User: The target is an Arthrobacter STAS/SEC14 domain-containing protein: MDGQPQVTDVEAFTAGMRGSILWVKWSSSATVSEDMAVALIERADQICPNLCPPMLVELNGMVSLARGALHYFATGLNIAALALVGPSAVDRTLSQYFRQVHEPPFPTRHFEDHDEARAWLTNHPHSA

My starting binder is an antibody Fv, with each chain numbered sequentially: VH: EVQLVESGAEVKKPGASVKVSCKASGYTFDDYNMHWVRQAPGQRLEWMGWIQPDEGGTKYSQKFQDRVTITRDTSASTAYMELSSLRSEDTAIYYCARYYSEATLSQPLRPSKALAYWGQGTLVTVSS VL: QSALTQPASVSGSPGQSITISCTGTSSDIGLYDYVSWFQQHPGKAPKLMLYDVSKRPSGVSSRFSGSKSGNTASLTISGLQAEDEADYYCSSYAINPPTVFGGGTKLTVL

Folding the sequences together gives this model.
């Protein structure tokens, strides 16, 4: 029997620093609402209150994304660059839509492989 | 040091086309949209469109969409704006511009949709 | 297309403070904090003086400050100097087009 405490509150995402990169993973099959977008932005500011890190996001088979959520990401994230990681053509199309419609002020690229994403992000100087 | 250097002044007749170039240096050209903005004599600044240099995607102002074409040559780090069917009211200075992205140790970068880096401007005069 | 409203001109004496207003709508200044101010001297490209309402780019004097309330943003220049004489433009993010500009304000330093 596993005696470890369990987190009973299912979060829509996890976020934390891995080296110099702010790493975010959405829960599988997440529906990303405007409230979830605001929550991620607030969490990022809590983790990096005076930094502007590159960010890696694992999309993890997201089911849907509220129209307004992308607007909040494009206007509220304090990051140097954004790598969106997901294996599908749908994931790439999401990245293209985000960039075309919402025009985030930071470099944004889609990757299938998080090692390629990490390598790309390390080429973006940011405040330490 | 982000620098945007535009092509020289042009004199054109009504009905002609003009193509202005903008050579970028001091940053990774593919990472940031290039905007085009014009200013007629005594008039406000007027947004014309942008290009995503990595994928070639564009967005145009509704006012100009039938006459403007924005392109780029990524190997030359150069964007182009072509305006066709010129009229006398197209006499203006044409600027390329890019969003602010500077980060410093004393002031965290906050991503912004603020056009911080400008070309020197290209005067296009349309006269018969 | 929407546009931001600025006074056509403002004047002040060296050492005084002046304020330039920029009025938009609930779809631009009232909704977003992407408000910028530009200084433009004759024959020169615009220079970014403030972004995100009140933040100064590196190298811009602390004499330049900004604020907003509701649909109106303000640029304040304290300790006026002769070199501040220029045209000043505000801009704000909007959805389409992504940038809307004010008509400009000519600042004269007497």
């Amino acid at each position: 029997m596993d005696g470890q405490p369990q987190v009973t509150d299912v979060e829509a995402f996890t976020a934390g620093m891995r080296g110099s990169i702010l790493w975010v993973k959405w829960s599988s099959s997440a529906t990303v609402s405007e409230d979830m977008a605001v929550a991620l932005i607030e969490r990022a500011d809590q983790i990096c209150p005076n930094l502007c890190p590159p960010m890696l996001v694992e999309l993890n088979g997201m089911v849907s994304l509220a129209r307004g959520a992308l607007h909040y990401f494009a206007t509220g994230l304090n990051i140097a660059a954004l790598a969106l990681v997901g294996p599908s053509a749908v994931d790439r199309t999401l990245s293209q839509y985000f960039r075309q419609v919402h025009e985030p002020p930071f470099p944004t690229r889609h990757f299938e492989d998080h090692d390629e994403a990490r390598a790309w992000l390390t080429n973006h100087p940011h405040s330490a | 040091e982000v620098q945007l250097v535009e092509s020289g002044a042009e004199v054109k007749k009504p009905g002609a086309s003009v193509k202005v170039s903008c050579k970028a240096s001091g940053y990774t050209f593919d990472d940031y949209n290039m905007h085009w903005v014009r200013q007629a004599p005594g008039q406000r600044l007027e947004w014309m469109g942008w290009i995503q240099p990595d994928e070639g995607g564009t967005k145009y102002s509704q006012k100009f969409q039938d006459r403007v074409t924005i392109t780029r040559d990524t190997s030359a780090s150069t964007a182009y704006m072509e305006l066709s069917s010129l009229r006398s009211e197209d006499t203006a200075i044409y600027y390329c511009a890019r969003y602010y992205s500077e980060a410093t140790l004393s002031q965290p970068l906050r991503p912004s949709k603020a056009l911080a880096y400008w070309g020197q401007g290209t005067l296009v005069t349309v006269s018969s | 297309q929407s546009a931001l409203t600025q006074p056509a001109s403002v004047s002040g004496s060296p050492g005084q403070s002046i304020t330039i207003s920029c009025t938009g709508t609930s779809s631009d200044i009232g909704l977003y904090d992407y408000v910028s101010w530009f200084q433009q001297h004759p024959g020169k490209a615009p220079k970014l003086m403030l972004y995100d309402v009140s933040k100064r780019p590196s190298g811009v004097s602390s004499r330049f400050s900004g604020s907003k309330s509701g649909n109106t943003a303000s640029l304040t220049i304290s300790g006026l100097q002769a070199e501040d004489e220029a045209d000043y433009y505000c801009s704000s993010y909007a959805i389409n087009p992504p940038t809307v500009f004010g008509g400009g304000t000519k600042l004269t330093v007497l």

Where does it sit?

Advisor: The heavy chain covers the target's E103–P107 loop and the neighboring helix around R99 and Q100, while the light chain meets target H71 and T75. These structures, and every gain, loss or tie in binding, are computed estimates rather than measurements.

User: Heavy K113, in CDR-H3, hydrogen-bonds to the backbone of target H102 and E103 and rests against P105. Does K113→S disrupt association?

Advisor: Yes, severely, in the prediction. No reliable pose emerges, so the cause is uncertain, but serine may be too small to fill the space beside P105.

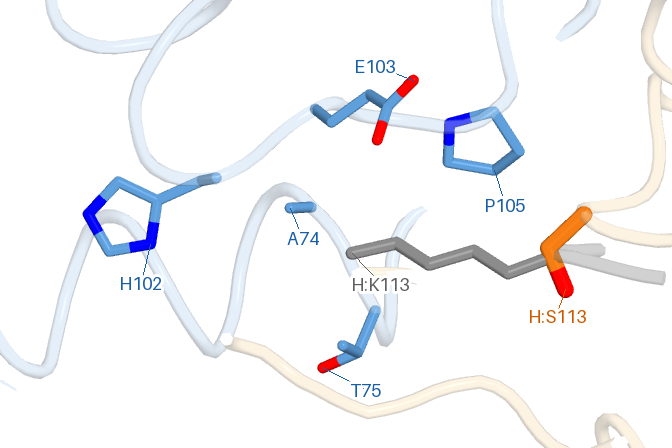
Heavy K113→S near target H102, E103 and P105, with the old side chain gray, the new one orange and target residues blue. Here and below, any dashes link polar atoms that lie close in one sampled model; the discussion ignores those that don't recur across predictions.

User: Heavy D31, in CDR-H1, lies against target P107 and H124 and hydrogen-bonds to the latter. Would D31→E bind weaker than the baseline, or stronger?

Advisor: Much weaker, the prediction says. Glutamate keeps those contacts and adds a hydrogen bond to target W120, while heavy L109 reaches target H126. The contacts don't explain the drop.

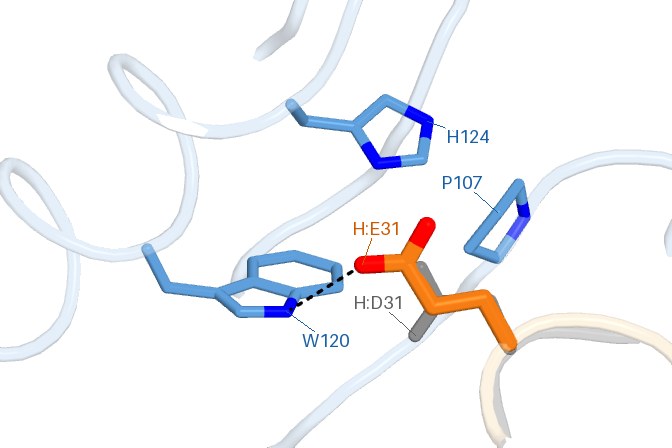
Heavy D31→E with target P107, W120 and H124.

User: I'm thinking about heavy Y99→F in CDR-H3. The tyrosine leans on target E103 and hydrogen-bonds to it. Worth it?

Advisor: Probably, yes. A gain in binding is predicted, and this becomes the baseline. Phenylalanine gives up the hydrogen bond but touches both target E103 and P105. E103 has other polar partners, so a plain hydrophobic ring may suit this spot better.

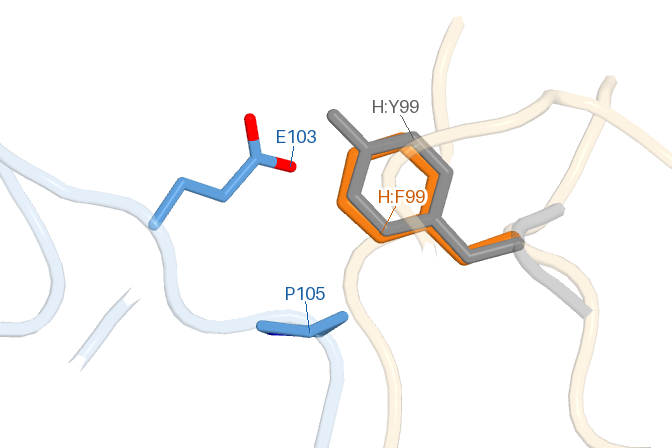
Heavy Y99→F with target E103 and P105.

User: Heavy Y32 sits against target P107, heavy R110 grazes target N78, and light Y93 grazes target H102. Describe how a variant with heavy Y32→H, heavy R110→W and light Y93→A binds.

Advisor: It is predicted to bind far more weakly than the baseline, and cannot be placed reliably. With a smaller ring, a bulky new indole and a deleted ring arriving together, no single edit can be blamed.

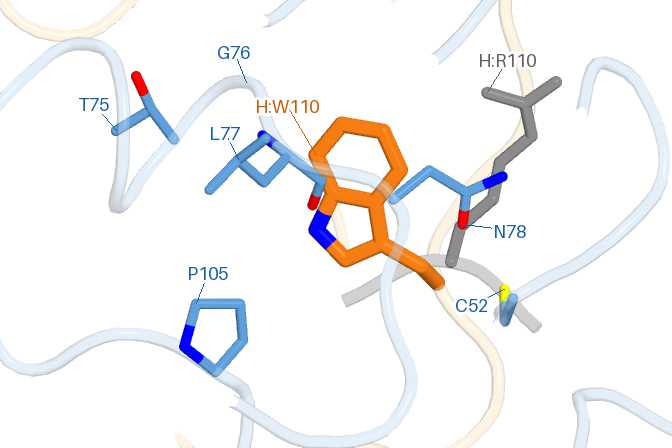
Heavy R110→W near target C52, N78 and P105.

User: Light I95, in CDR-L3, has no lasting contact with the target. Would ordering I95→S give me a better binder?

Advisor: No, an equivalent one is expected, so the baseline stays. Serine makes no lasting contact either. Heavy P108 and L109 lose touch with target N50 and C52, suggesting those contacts contribute little.

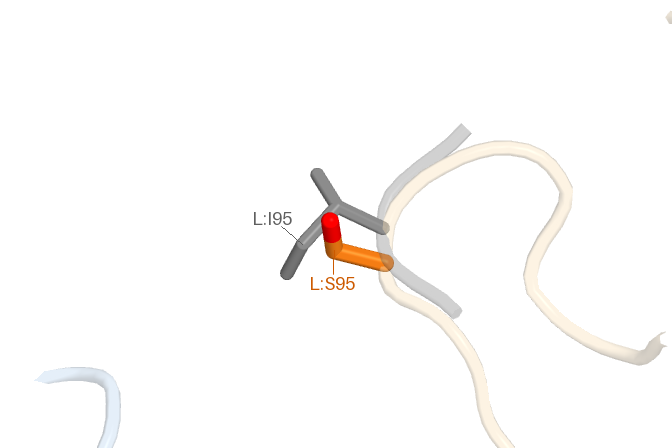
Light I95→S, with no target residue close enough to draw.

User: Light Y34, in CDR-L1, presses on target T75 and hydrogen-bonds to its backbone. Does Y34→F disrupt association?

Advisor: No, association is predicted to improve, and the edit joins the baseline. The ring stays on T75, and heavy R110 settles against target N78. The lost hydrogen bond may not have repaid the cost of taking the hydroxyl out of water.

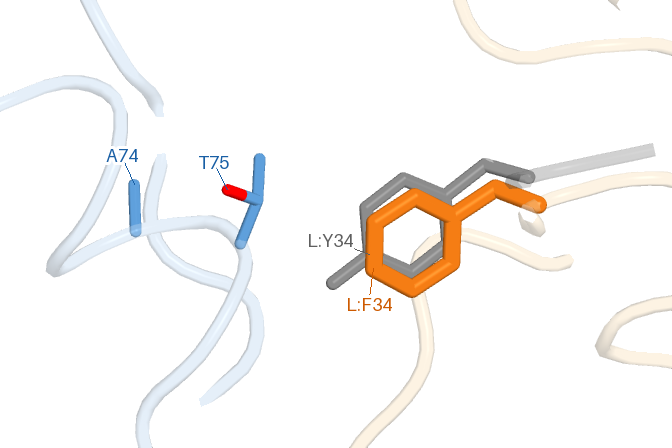
Light Y34→F with target A74 and T75.

User: Light Y93, in CDR-L3, now lies against target H71. Would Y93→K bind weaker or stronger?

Advisor: Weaker, by the prediction. Lysine finds no stable partner, so in these surroundings it seems to give up a ring contact for nothing in return.

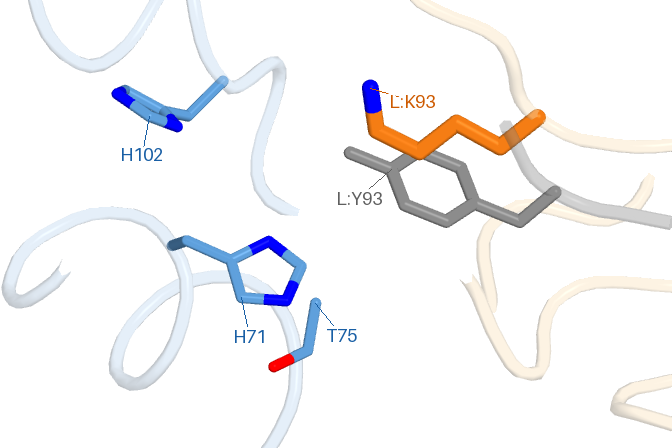
Light Y93→K near target H71, T75 and H102.

User: Heavy P111, in CDR-H3, nestles against target P105 and F106. Is P111→L worth it?

Advisor: Probably not; binding is predicted to fall sharply, and no dependable pose is found. Leucine is also hydrophobic, but lacks the ring that restrains proline's backbone and may hold this loop in shape.

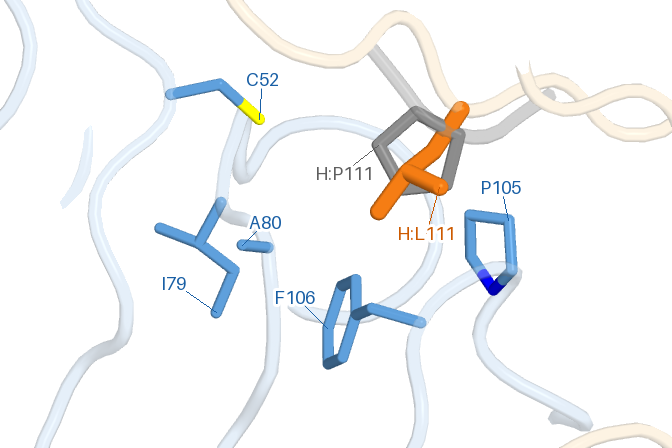
Heavy P111→L near target I79, P105 and F106.

User: Heavy L109 touches target C52, heavy K113 still meets target H102, E103 and P105, and light Y93 touches target H71. Describe how heavy L109→Q, heavy K113→P and light Y93→K bind together.

Advisor: This variant is predicted to bind more tightly, and all three edits enter the baseline. Heavy Q109 only brushes C52. Heavy P113 keeps the P105 contact without lysine's hydrogen bonds, and light K93 now bonds to the H102 backbone. Heavy K59 gains a hydrogen bond to the target Q100 backbone, while light L31 and Y32 gain contacts with target H71 and T75, respectively.

Light Y93→K alone is unfavorable, so its effect appears to depend on its companions. Perhaps it takes over the backbone site that heavy K113 vacates, while proline supplies packing or rigidity that serine could not. The credit belongs to the combination.

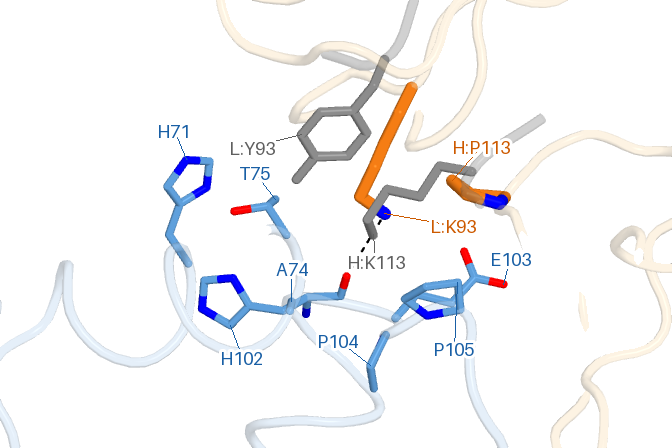
Heavy K113→P and light Y93→K with target H71, H102, E103 and P105.

User: Heavy F99 contacts target E103 and P105. Would ordering F99→M give me a better binder?

Advisor: No, a worse one is predicted. Methionine touches only P105. Heavy N33 and H35 lose their hydrogen bonds to E103, and heavy T58 loses its bond to target Q100. Heavy Q52, E55 and K59 gain contacts with target R99, Q96 and E103, respectively, apparently without compensating. A flat ring may seat E103 better than a flexible chain does.

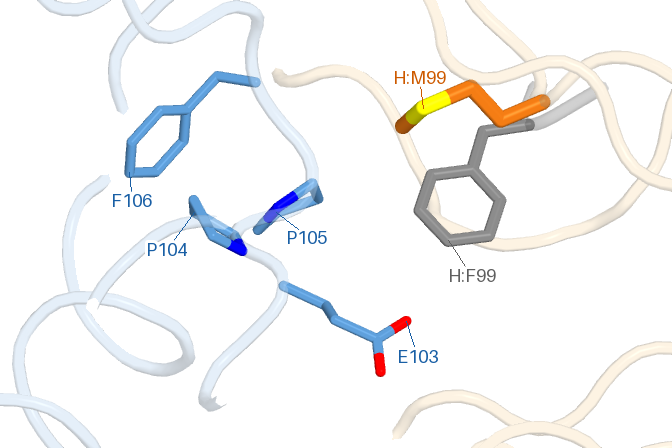
Heavy F99→M near target E103 and P105.

User: Heavy Y32 rests on target P107, heavy L105 skims target A128, and heavy P108 touches target S127. Do heavy Y32→L, L105→I and P108→L together disrupt association?

Advisor: Yes, it is predicted to weaken. Heavy L32 keeps P107, heavy I105 brushes target L51, C52, P54 and H126, and heavy L108 meets target N50. Heavy R110 gains a hydrogen bond to target N78, but light L31 leaves target H71. CDR-H3 may be sitting less favorably, though the edits' effects cannot be separated.

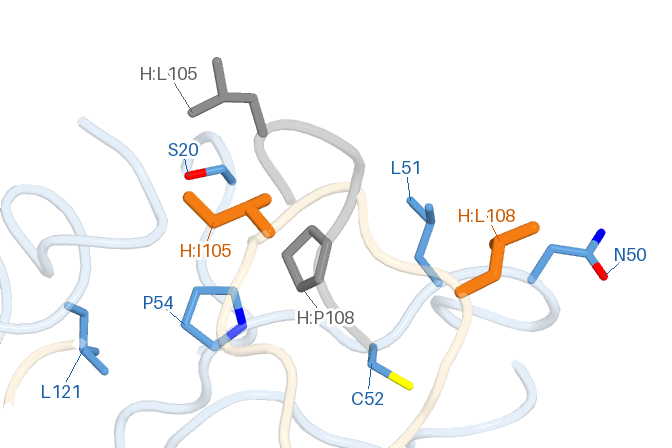
Heavy L105→I and P108→L near target N50, L51, C52 and P54, with the old binder laid onto the new pose.

User: Heavy T28, in CDR-H1, makes no consistent target contact. Would T28→R bind weaker or stronger?

Advisor: Probably neither; the prediction is roughly equal, and the baseline keeps threonine. Arginine hydrogen-bonds to the backbone of target N123, and heavy Y32 picks up target H126. At the rim, where water competes, such additions may be worth little.

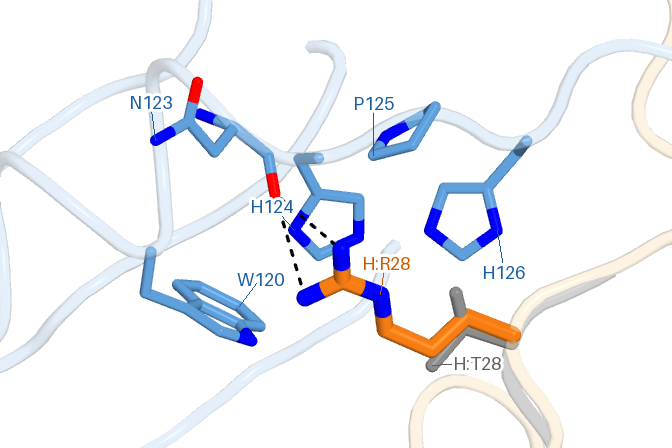
Heavy T28→R near target N123, H124 and H126.

User: Heavy S106, in CDR-H3, has no steady partner on the target either. Is S106→A worth it?

Advisor: Not for binding; no change is expected, so the baseline stands. Alanine also stays clear of the target, and the hydroxyl seems dispensable.

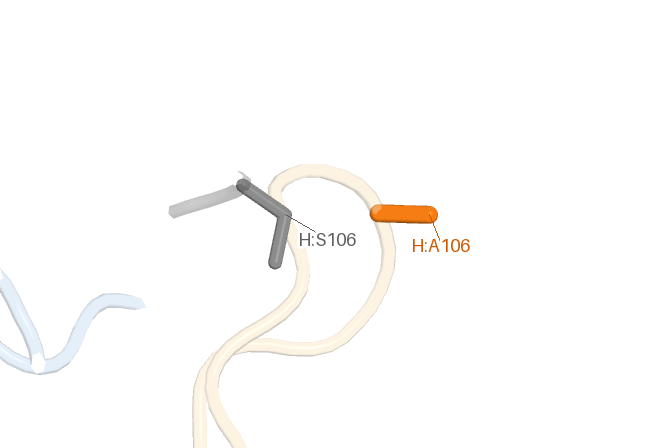
Heavy S106→A, with the old binder laid onto the new pose and no target residue close enough to draw.

User: Heavy P111 still sits against target P105 and F106. Describe how P111→A binds.

Advisor: Far more weakly than the baseline, as modelled. Alanine keeps both contacts, and heavy Q52 and P108 gain ones with target R99 and N50, so lost contacts aren't the explanation. With both a larger and a smaller replacement faring badly, proline's shape and backbone restraint are the likely requirement.

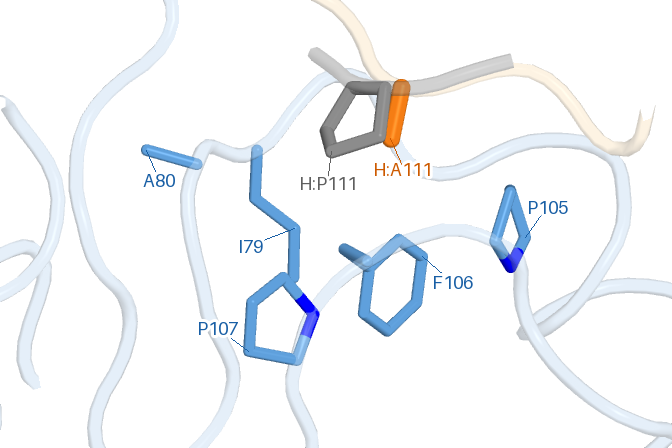
Heavy P111→A with target P105 and F106.

User: Which design comes out best?

Advisor: The one carrying heavy Y99→F, L109→Q and K113→P with light Y34→F and Y93→K. It has a confidently modelled interface and is predicted to bind far better than the start: VH: EVQLVESGAEVKKPGASVKVSCKASGYTFDDYNMHWVRQAPGQRLEWMGWIQPDEGGTKYSQKFQDRVTITRDTSASTAYMELSSLRSEDTAIYYCARFYSEATLSQPQRPSPALAYWGQGTLVTVSS VL: QSALTQPASVSGSPGQSITISCTGTSSDIGLYDFVSWFQQHPGKAPKLMLYDVSKRPSGVSSRFSGSKSGNTASLTISGLQAEDEADYYCSSKAINPPTVFGGGTKLTVL

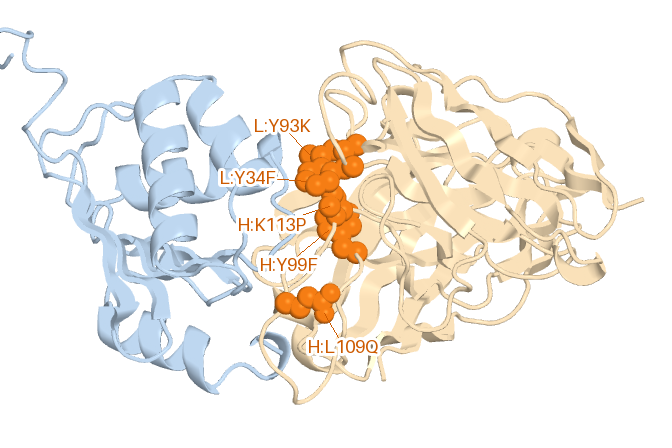
The final complex, with the target pale blue, the binder pale orange and side chains that differ from the start as orange spheres.

User: So what does this target want from a binder?

Advisor: The predictions favor rings around its E103–P107 loop: heavy F99, P111 and P113 against target P105, with P111 also meeting F106. Target E103 takes hydrogen bonds from heavy N33, H35 and W50, and heavy D54 pairs with target R99, though those binder positions go unvaried. The short acid heavy D31 suits the patch at target P107, R109 and H124.

On the light chain, they favor F34 against target T75, and K93 at the target H102 backbone only in company with the heavy Q109 and P113 pair. At heavy 99 and light 34, phenylalanine is preferred even over a hydrogen-bonding tyrosine.

They argue against leucine or alanine at heavy 111, serine at heavy 113, methionine at heavy 99 and glutamate at heavy 31. Heavy 28, heavy 106 and light 95 tolerate the edits tried, but offer no predicted gain.